Q: What is the target?

A: A penicillinase repressor from Planctomycetota, possibly just one domain of it. The binder is an antibody Fv, with a heavy chain (HC) and a light chain (LC).

Q: Here is the target sequence: MRSDLSRRERQIMEVIYQLGEPTANEIVAAMPDPLANATVRTQLRTLESKGVVKHRREGKQFVYFPAVPRKNAAVKAFRKVLEIFFGGSVEDALATHLADPKTKLSDDQVKRLRQLLKEHQTRGGK

And the starting antibody: VH: EVQLEESGGGLVTPGGSLRLSCAASGYEFSDFNMSWVRQTPEKRLEWVAFINYSGSKKSYPDTVKGRFTISRDDAKNTLYLQMSSLQSEDTAMYYCTRNLRRVIDYWGRGTTLTVSS VL: QAVVTQESALTTSPGETVTLTCRSSTGAVTDGQYANWVQEKPDHLFTGLIGATSLRFAGVPVRFSGSLIGGKAALTITGAQTEDEAIYFCALNSNYRYVFGGGTKLTVL

This is the structural model for those sequences.
């Protein structure tokens, strides 16, 4: 799925994720470069044929939404990186990232990471 | 070029009514959601109305609900705000905005409403 | 009712990077609040910059970027310019109901 998308198709998908079920004209208005409405509609048909986007009717217009929610796609991509490079180990991936001299975490970022781990422990303790 | 031009502001006594208009040009008006936002004399921004592109969904904050009505006339490319039971707290500069779904991308120049005895 | 809080004022210098934040009283700001940044310049000139957390609107300089940092929405100006001196408002949205912050006055010296 991800590897099948052109740069322009990825831009359209990002706009769809950000706007939350836009019409084709709303997508045109949000694109970083000017695109004709016909071009966007052609690309939306292509994305639908690839199973990446769906539509439904809202009034007299179609609204477009991802076939798979963005959250699920991001989780799958992250799991793939963990599997391929770190044997599924999130702690090994994090350790590798933090050992990189280019990695800089602010005090606020460290605090937030600790809070996220604490929240996960309480949720998982059911 | 997207342009939004508000009109119809003025001086009104408490309890009065007024209709604001916003003329839109430079885009396909009928395809976009719209809002009204006001800036108080204290420089606070307050959202006061939303309407979707079809007119089937409208929303208002509790502070104006029941007193303000947003509407649109797609044949005239015009957004309206009908205001009634006006009070001094409604004194503000009123802005017409274009929305991309939930987010605001273009603002008009505003029209002033003063509610004073 | 939700309260949206911003810094009242920030000072920066030309070429510096500055970050403005936008916090919600109801909890962490997520992509579900569609954070929206607008710039006000004299006289009552409002320009939309960013929506949906990080969507830069057409014509907005690339030095403006939006993100989520530490449970807040953030507007970052990378390489601030003197013309960026303005008041910046954020808005958060839930189900087409909007709450604006009090605005941040950015001074560029």
């Amino acid at each position: 799925m991800r590897s099948d998308l052109s740069r322009r198709e990825r831009q359209i998908m990002e706009v769809i994720y950000q706007l939350g079920e836009p019409t084709a004209n709303e997508i045109v208005a949000a694109m970083p470069d000017p695109l004709a409405n016909a071009t966007v509609r052609t690309q939306l048909r292509t994305l639908e044929s690839k199973g990446v986007v769906k539509h439904r009717r809202e009034g007299k217009q179609f609204v477009y939404f991802p076939a798979v929610p963005r959250k699920n796609a991001a989780v799958k991509a992250f799991r793939k990186v963990l599997e391929i490079f770190f044997g599924g180990s999130v702690e090994d991936a994090l350790a590798t990232h933090l050992a990189d001299p280019k990695t800089k975490l602010s005090d606020d970022q460290v605090k937030r990471l600790r809070q996220l781990l604490k929240e996960h422990q309480t949720r998982g303790g059911k | 070029e997207v342009q939004l031009e508000e009109s119809g502001g003025g001086l009104v006594t408490p309890g009065g009514s007024l209709r604001l208009s916003c003329a839109a040009s430079g885009y396909e008006f009928s395809d976009f959601n719209m809002s009204w936002v006001r800036q108080t004399p204290e420089k606070r921004l307050e959202w006061v109305a939303f309407i979707n592109y079809s007119g089937s969904k409208k929303s208002y904050p509790d502070t104006v609900k029941g007193r303000f009505t947003i509407s649109r006339d797609d044949a005239k490319n015009t957004l309206y705000l009908q205001m009634s039971s006006l009070q001094s707290e409604d004194t503000a500069m009123y802005y017409c905005t274009r929305n991309l779904r939930r987010v605001i991308d273009y603002w008009g120049r505003g029209t002033t409403l003063t509610v004073s005895s | 009712q939700a309260v949206v809080t911003q810094e009242s004022a920030l000072t920066t210098s030309p070429g510096e990077t500055v970050t403005l934040t936008c916090r919600s009283s109801t909890g962490a700001v997520t992509d579900g609040q569609y954070a929206n940044w607008v710039q006000e310049k004299p006289d009552h000139l409002f320009t939309g910059l960013i929506g949906a957390t990080s969507l830069r609107f057409a014509g907005v300089p690339v030095r403006f970027s939006g993100s989520l940092i530490g449970g807040k929405a953030a507007l970052t100006i990378t390489g601030a310019q003197t013309e960026d001196e303005a008041i910046y408002f954020c808005a958060l949205n839930s189900n087409y109901r909007y709450v604006f912050g009090g605005g941040t006055k950015l001074t560029v010296l």

Where do they meet?

A: Numbering sequentially along each chain, the site covers target residues Q18 to A30, two helical stretches joined by a loop, and the strand-loop-strand segment from E58 to V63. All structures and outcomes here come from computation, not from measured affinities.

Q: What does D to G at HC position 31 do?

A: HC D31, in CDR-H1, rests against target N25 and hydrogen-bonds to it and Q61. The mutant ranks far higher and becomes the current lead. Glycine only grazes target T23, N25, E26 and Q61. Removing a carboxylate near acidic E26, or freeing the backbone, may outweigh the lost bonds.

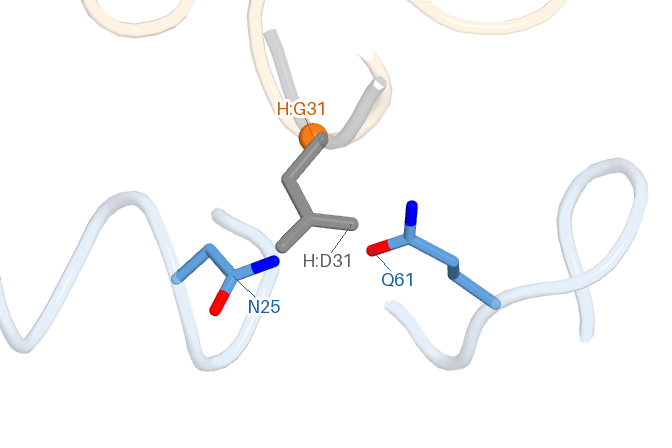
D to G at HC position 31 near target N25 and Q61, with the old side chain gray, the new residue orange and target residues blue. In every panel, a dashed line is a polar contact in that particular model; only those that persist from model to model count as bonds in the text.

Q: And R to G at HC position 101?

A: This CDR-H3 arginine lies against target L19, E21, P22 and E26, bonds to the G20 and E21 backbone, and forms salt bridges with E26 and E58. The substitution is predicted to diminish binding sharply. Only the position's backbone hydrogen bond to E26 survives. New contacts from HC G31 to target T23 and HC Y53 to V63 apparently cannot replace a positive charge between glutamates.

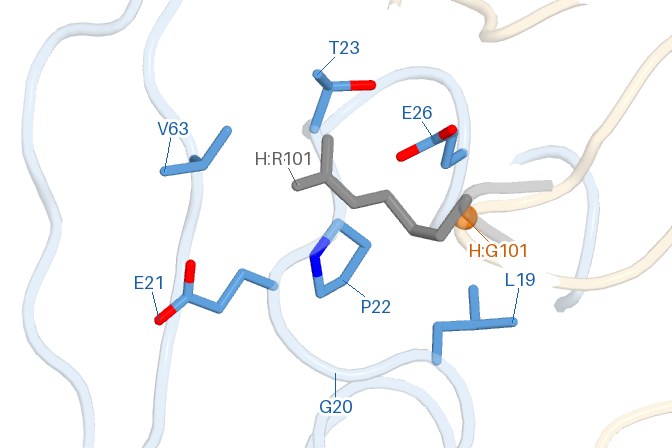
R to G at HC position 101, with target L19, G20, E21, P22 and E26.

Q: What about R to Y at HC position 98?

A: HC R98, at the base of CDR-H3, only brushes target A29. The modelled interaction gets much weaker, and no reliable pose emerges. So faint a contact cannot explain this, but arginine here often braces an antibody's loop.

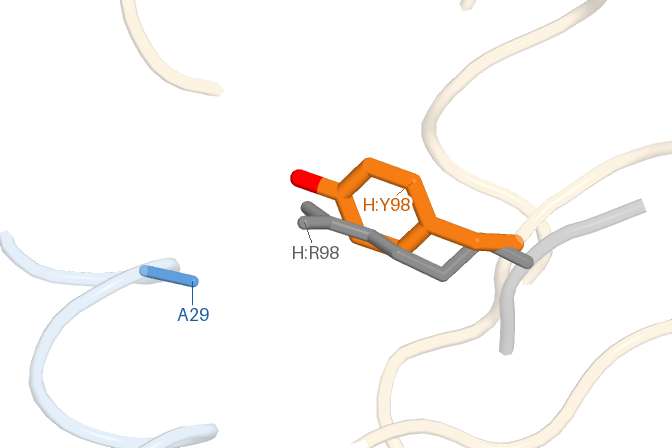
R to Y at HC position 98, beside target A29.

Q: How does Y to R at HC position 53 fare?

A: This CDR-H2 tyrosine sits against target T23, E58 and Q61, hydrogen-bonding to E58's side chain and backbone. The ranking hardly moves, so tyrosine stays. Arginine keeps the T23 contact and backbone bond and makes a salt bridge with E58. That gain may be offset by lost packing on E58 and Q61 and the loss of HC R101's bridge to E26.

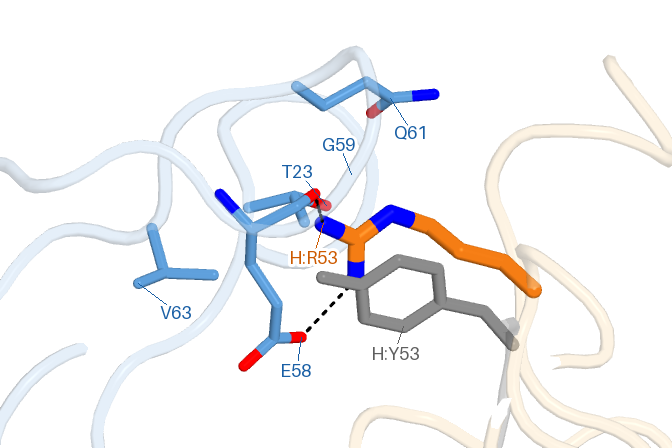
Y to R at HC position 53, with target T23, E58 and Q61.

Q: What happens with R to L at HC position 98?

A: The arginine, again, makes just a glancing contact with target A29. This mutant ranks far lower and has no dependable pose. Since neither an aromatic nor an aliphatic replacement serves, arginine's charge or hydrogen bonding may support the loop's shape.

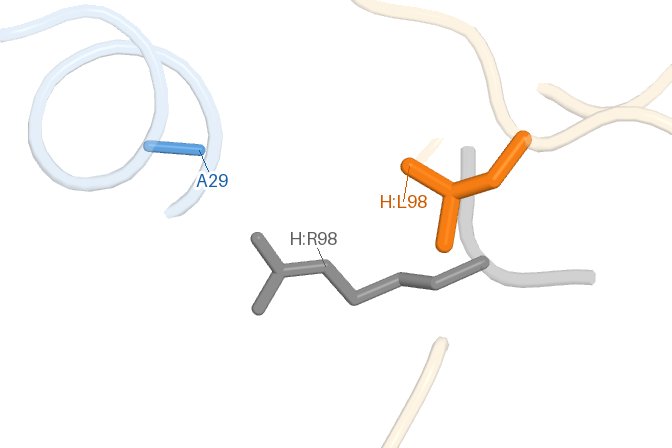
R to L at HC position 98, beside target A29.

Q: And R to L at HC position 101?

A: The arginine spans target L19 to P22 and pairs with E26 and E58. Predicted binding drops steeply, leaving the antibody's placement uncertain. Leucine offers bulk that glycine lacks, but presumably the glutamates need a charged partner.

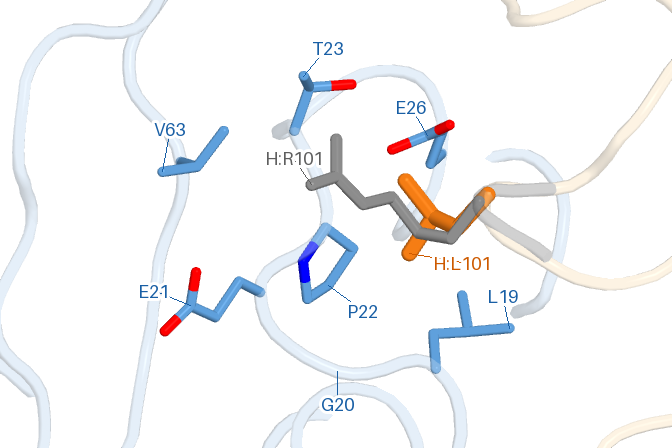
R to L at HC position 101, overlaid on the earlier pose, with target L19, E21, P22 and E26.

Q: What does S to R at HC position 30 change?

A: HC S30, in CDR-H1, hydrogen-bonds to target Q61 through its own backbone. The modelled interaction is essentially unchanged, and serine is retained. Arginine makes the same bond, which probably explains why the side chain matters little.

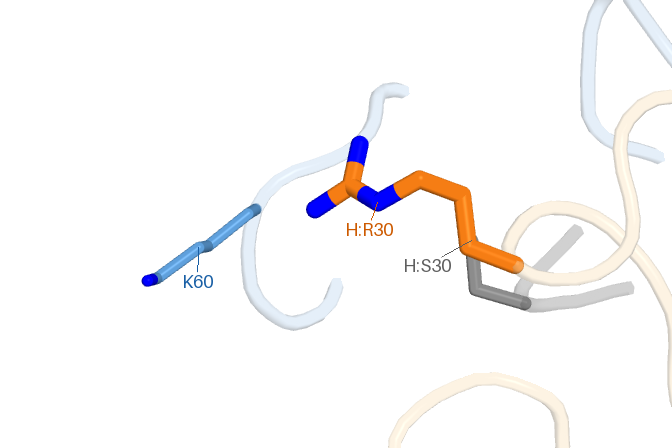
S to R at HC position 30, near target K60.

Q: How about S to E at HC position 54?

A: This CDR-H2 serine has no consistent contact with the target. The substitution is predicted to boost binding and joins G31 in the current lead. Glutamate settles against target G59 and hydrogen-bonds to the backbone of G59 and K60. Its longer reach likely lets it accept bonds from the loop's amide groups.

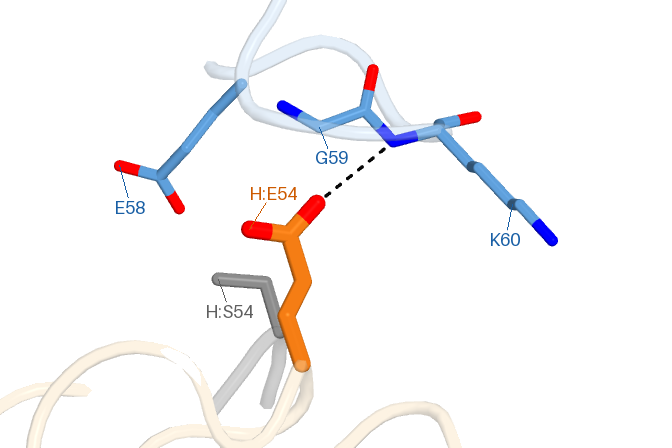
S to E at HC position 54, with target E58, G59 and K60.

Q: And A to G at LC position 28?

A: LC A28, in CDR-L1, makes no lasting target contact. The mutant ranks about level, so alanine remains. Glycine makes none either, and although HC E54 stops packing on target G59, that seems to cost little.

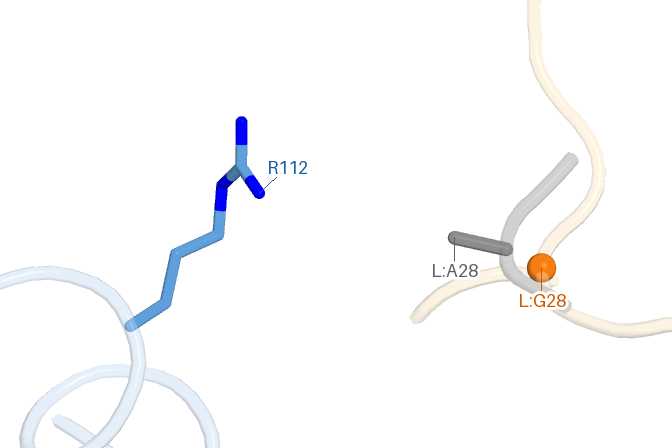
A to G at LC position 28, with target R112.

Q: What about E to L at HC position 54?

A: The glutamate touches target G59 and bonds to the G59 and K60 backbone. With leucine, the modelled interaction gets weaker. It lies against target E58 and G59 but loses the hydrogen bonds, suggesting that this loop needs a polar partner as well as reach.

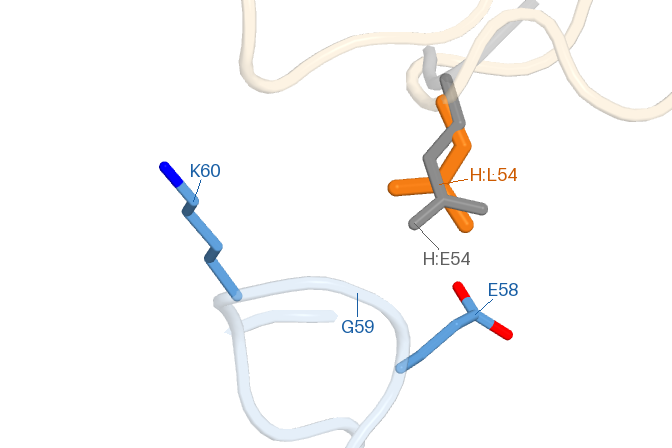
E to L at HC position 54, with target E58, G59 and K60.

Q: How does Y to F at LC position 34 turn out?

A: This CDR-L1 tyrosine skims target Q18, L19 and G20. The mutant ranks lower. Phenylalanine still skims Q18 and L19, but not G20. The missing hydroxyl may have a polar role, though these light contacts do not establish one.

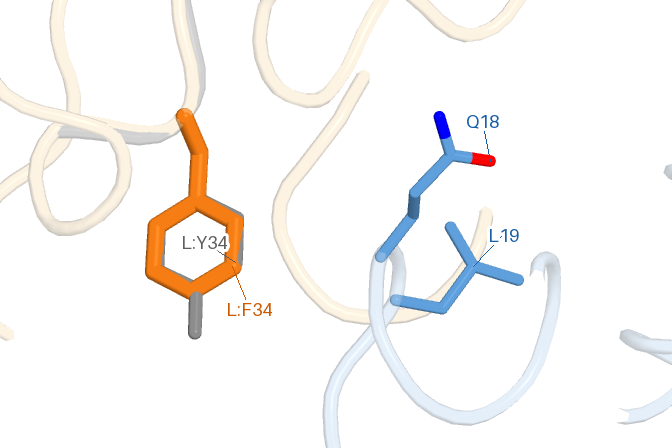
Y to F at LC position 34, with the earlier binder overlaid on the new pose, near target Q18 and L19.

Q: And R to Y at HC position 101?

A: In the current lead, the arginine still contacts target L19, E21 and P22 and bridges E26 and E58. Tyrosine is predicted to diminish binding greatly, and no trustworthy pose results. Like glycine and leucine, it is uncharged, so the salt bridges are the likeliest missing ingredient.

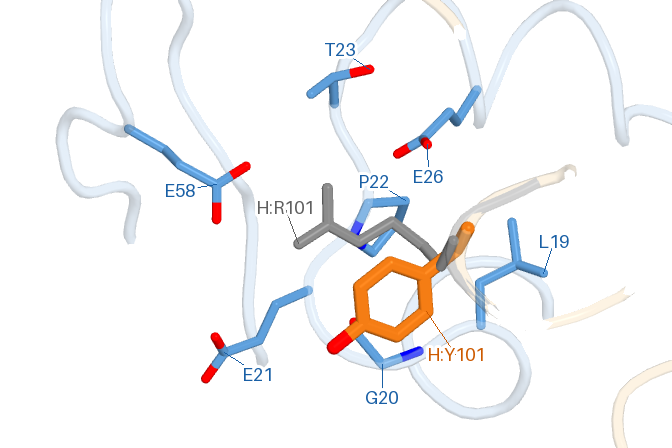
R to Y at HC position 101, overlaid on the earlier pose, with target L19, E21, E26 and E58.

Q: What does N to H at HC position 33 do?

A: HC N33, in CDR-H1, has only marginal contact with target E26. The modelled interaction gets stronger, and histidine enters the current lead. Its own contact is just as marginal, but HC R102 gains a hydrogen bond to the target's G20 backbone, while HC R101 stops packing on E21 and P22. The benefit may come indirectly, from repositioning CDR-H3.

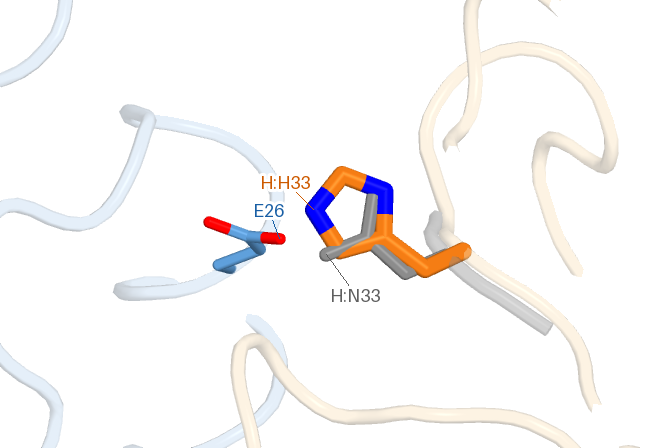
N to H at HC position 33, beside target E26.

Q: And L to K at HC position 100?

A: This CDR-H3 leucine nestles against target L19, E26 and A30. The mutant ranks far lower, with no convincing pose. Despite nearby E26, the patch is largely nonpolar, and burying lysine's charge there is probably costly.

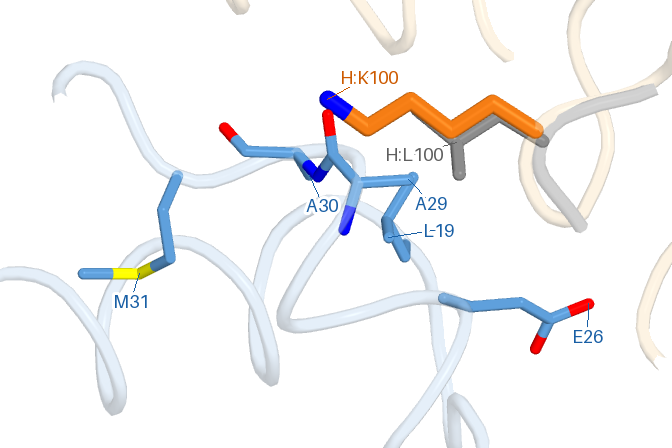
L to K at HC position 100, overlaid on the earlier pose, with target L19, E26 and A30.

Q: Which design ranks highest overall?

A: The one carrying HC G31, H33 and E54. It ranks far above the start, with a confidently predicted interface.

Its sequence is: VH: EVQLEESGGGLVTPGGSLRLSCAASGYEFSGFHMSWVRQTPEKRLEWVAFINYEGSKKSYPDTVKGRFTISRDDAKNTLYLQMSSLQSEDTAMYYCTRNLRRVIDYWGRGTTLTVSS VL: QAVVTQESALTTSPGETVTLTCRSSTGAVTDGQYANWVQEKPDHLFTGLIGATSLRFAGVPVRFSGSLIGGKAALTITGAQTEDEAIYFCALNSNYRYVFGGGTKLTVL

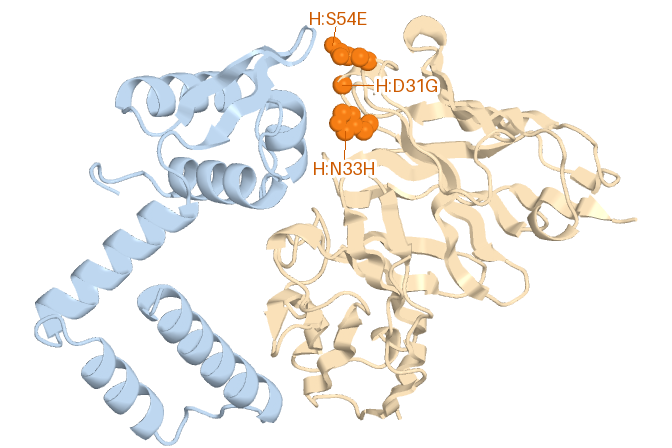
The final complex, with the target pale blue, the binder pale orange and the substituted side chains as orange spheres.

Q: So what does this target want from a binder?

A: The predictions favor arginine at HC 101, pairing with target E26 and E58, beside nonpolar HC L100 on target L19 and A30. They favor glycine at HC 31, histidine at HC 33 and glutamate at HC 54 to bond with the K60 backbone. At HC 53, tyrosine and arginine serve about equally against target E58.

Other modelled contacts are untested by substitution: HC F32 on target N25, E26 and A29, HC R102 on G20, and LC A52, S54 and L55 around Q18.

The predictions argue against uncharged residues at HC 101, lysine at HC 100, leucine at HC 54 and a return to aspartate at HC 31. They also favor keeping HC R98 and LC Y34, however little those touch the target.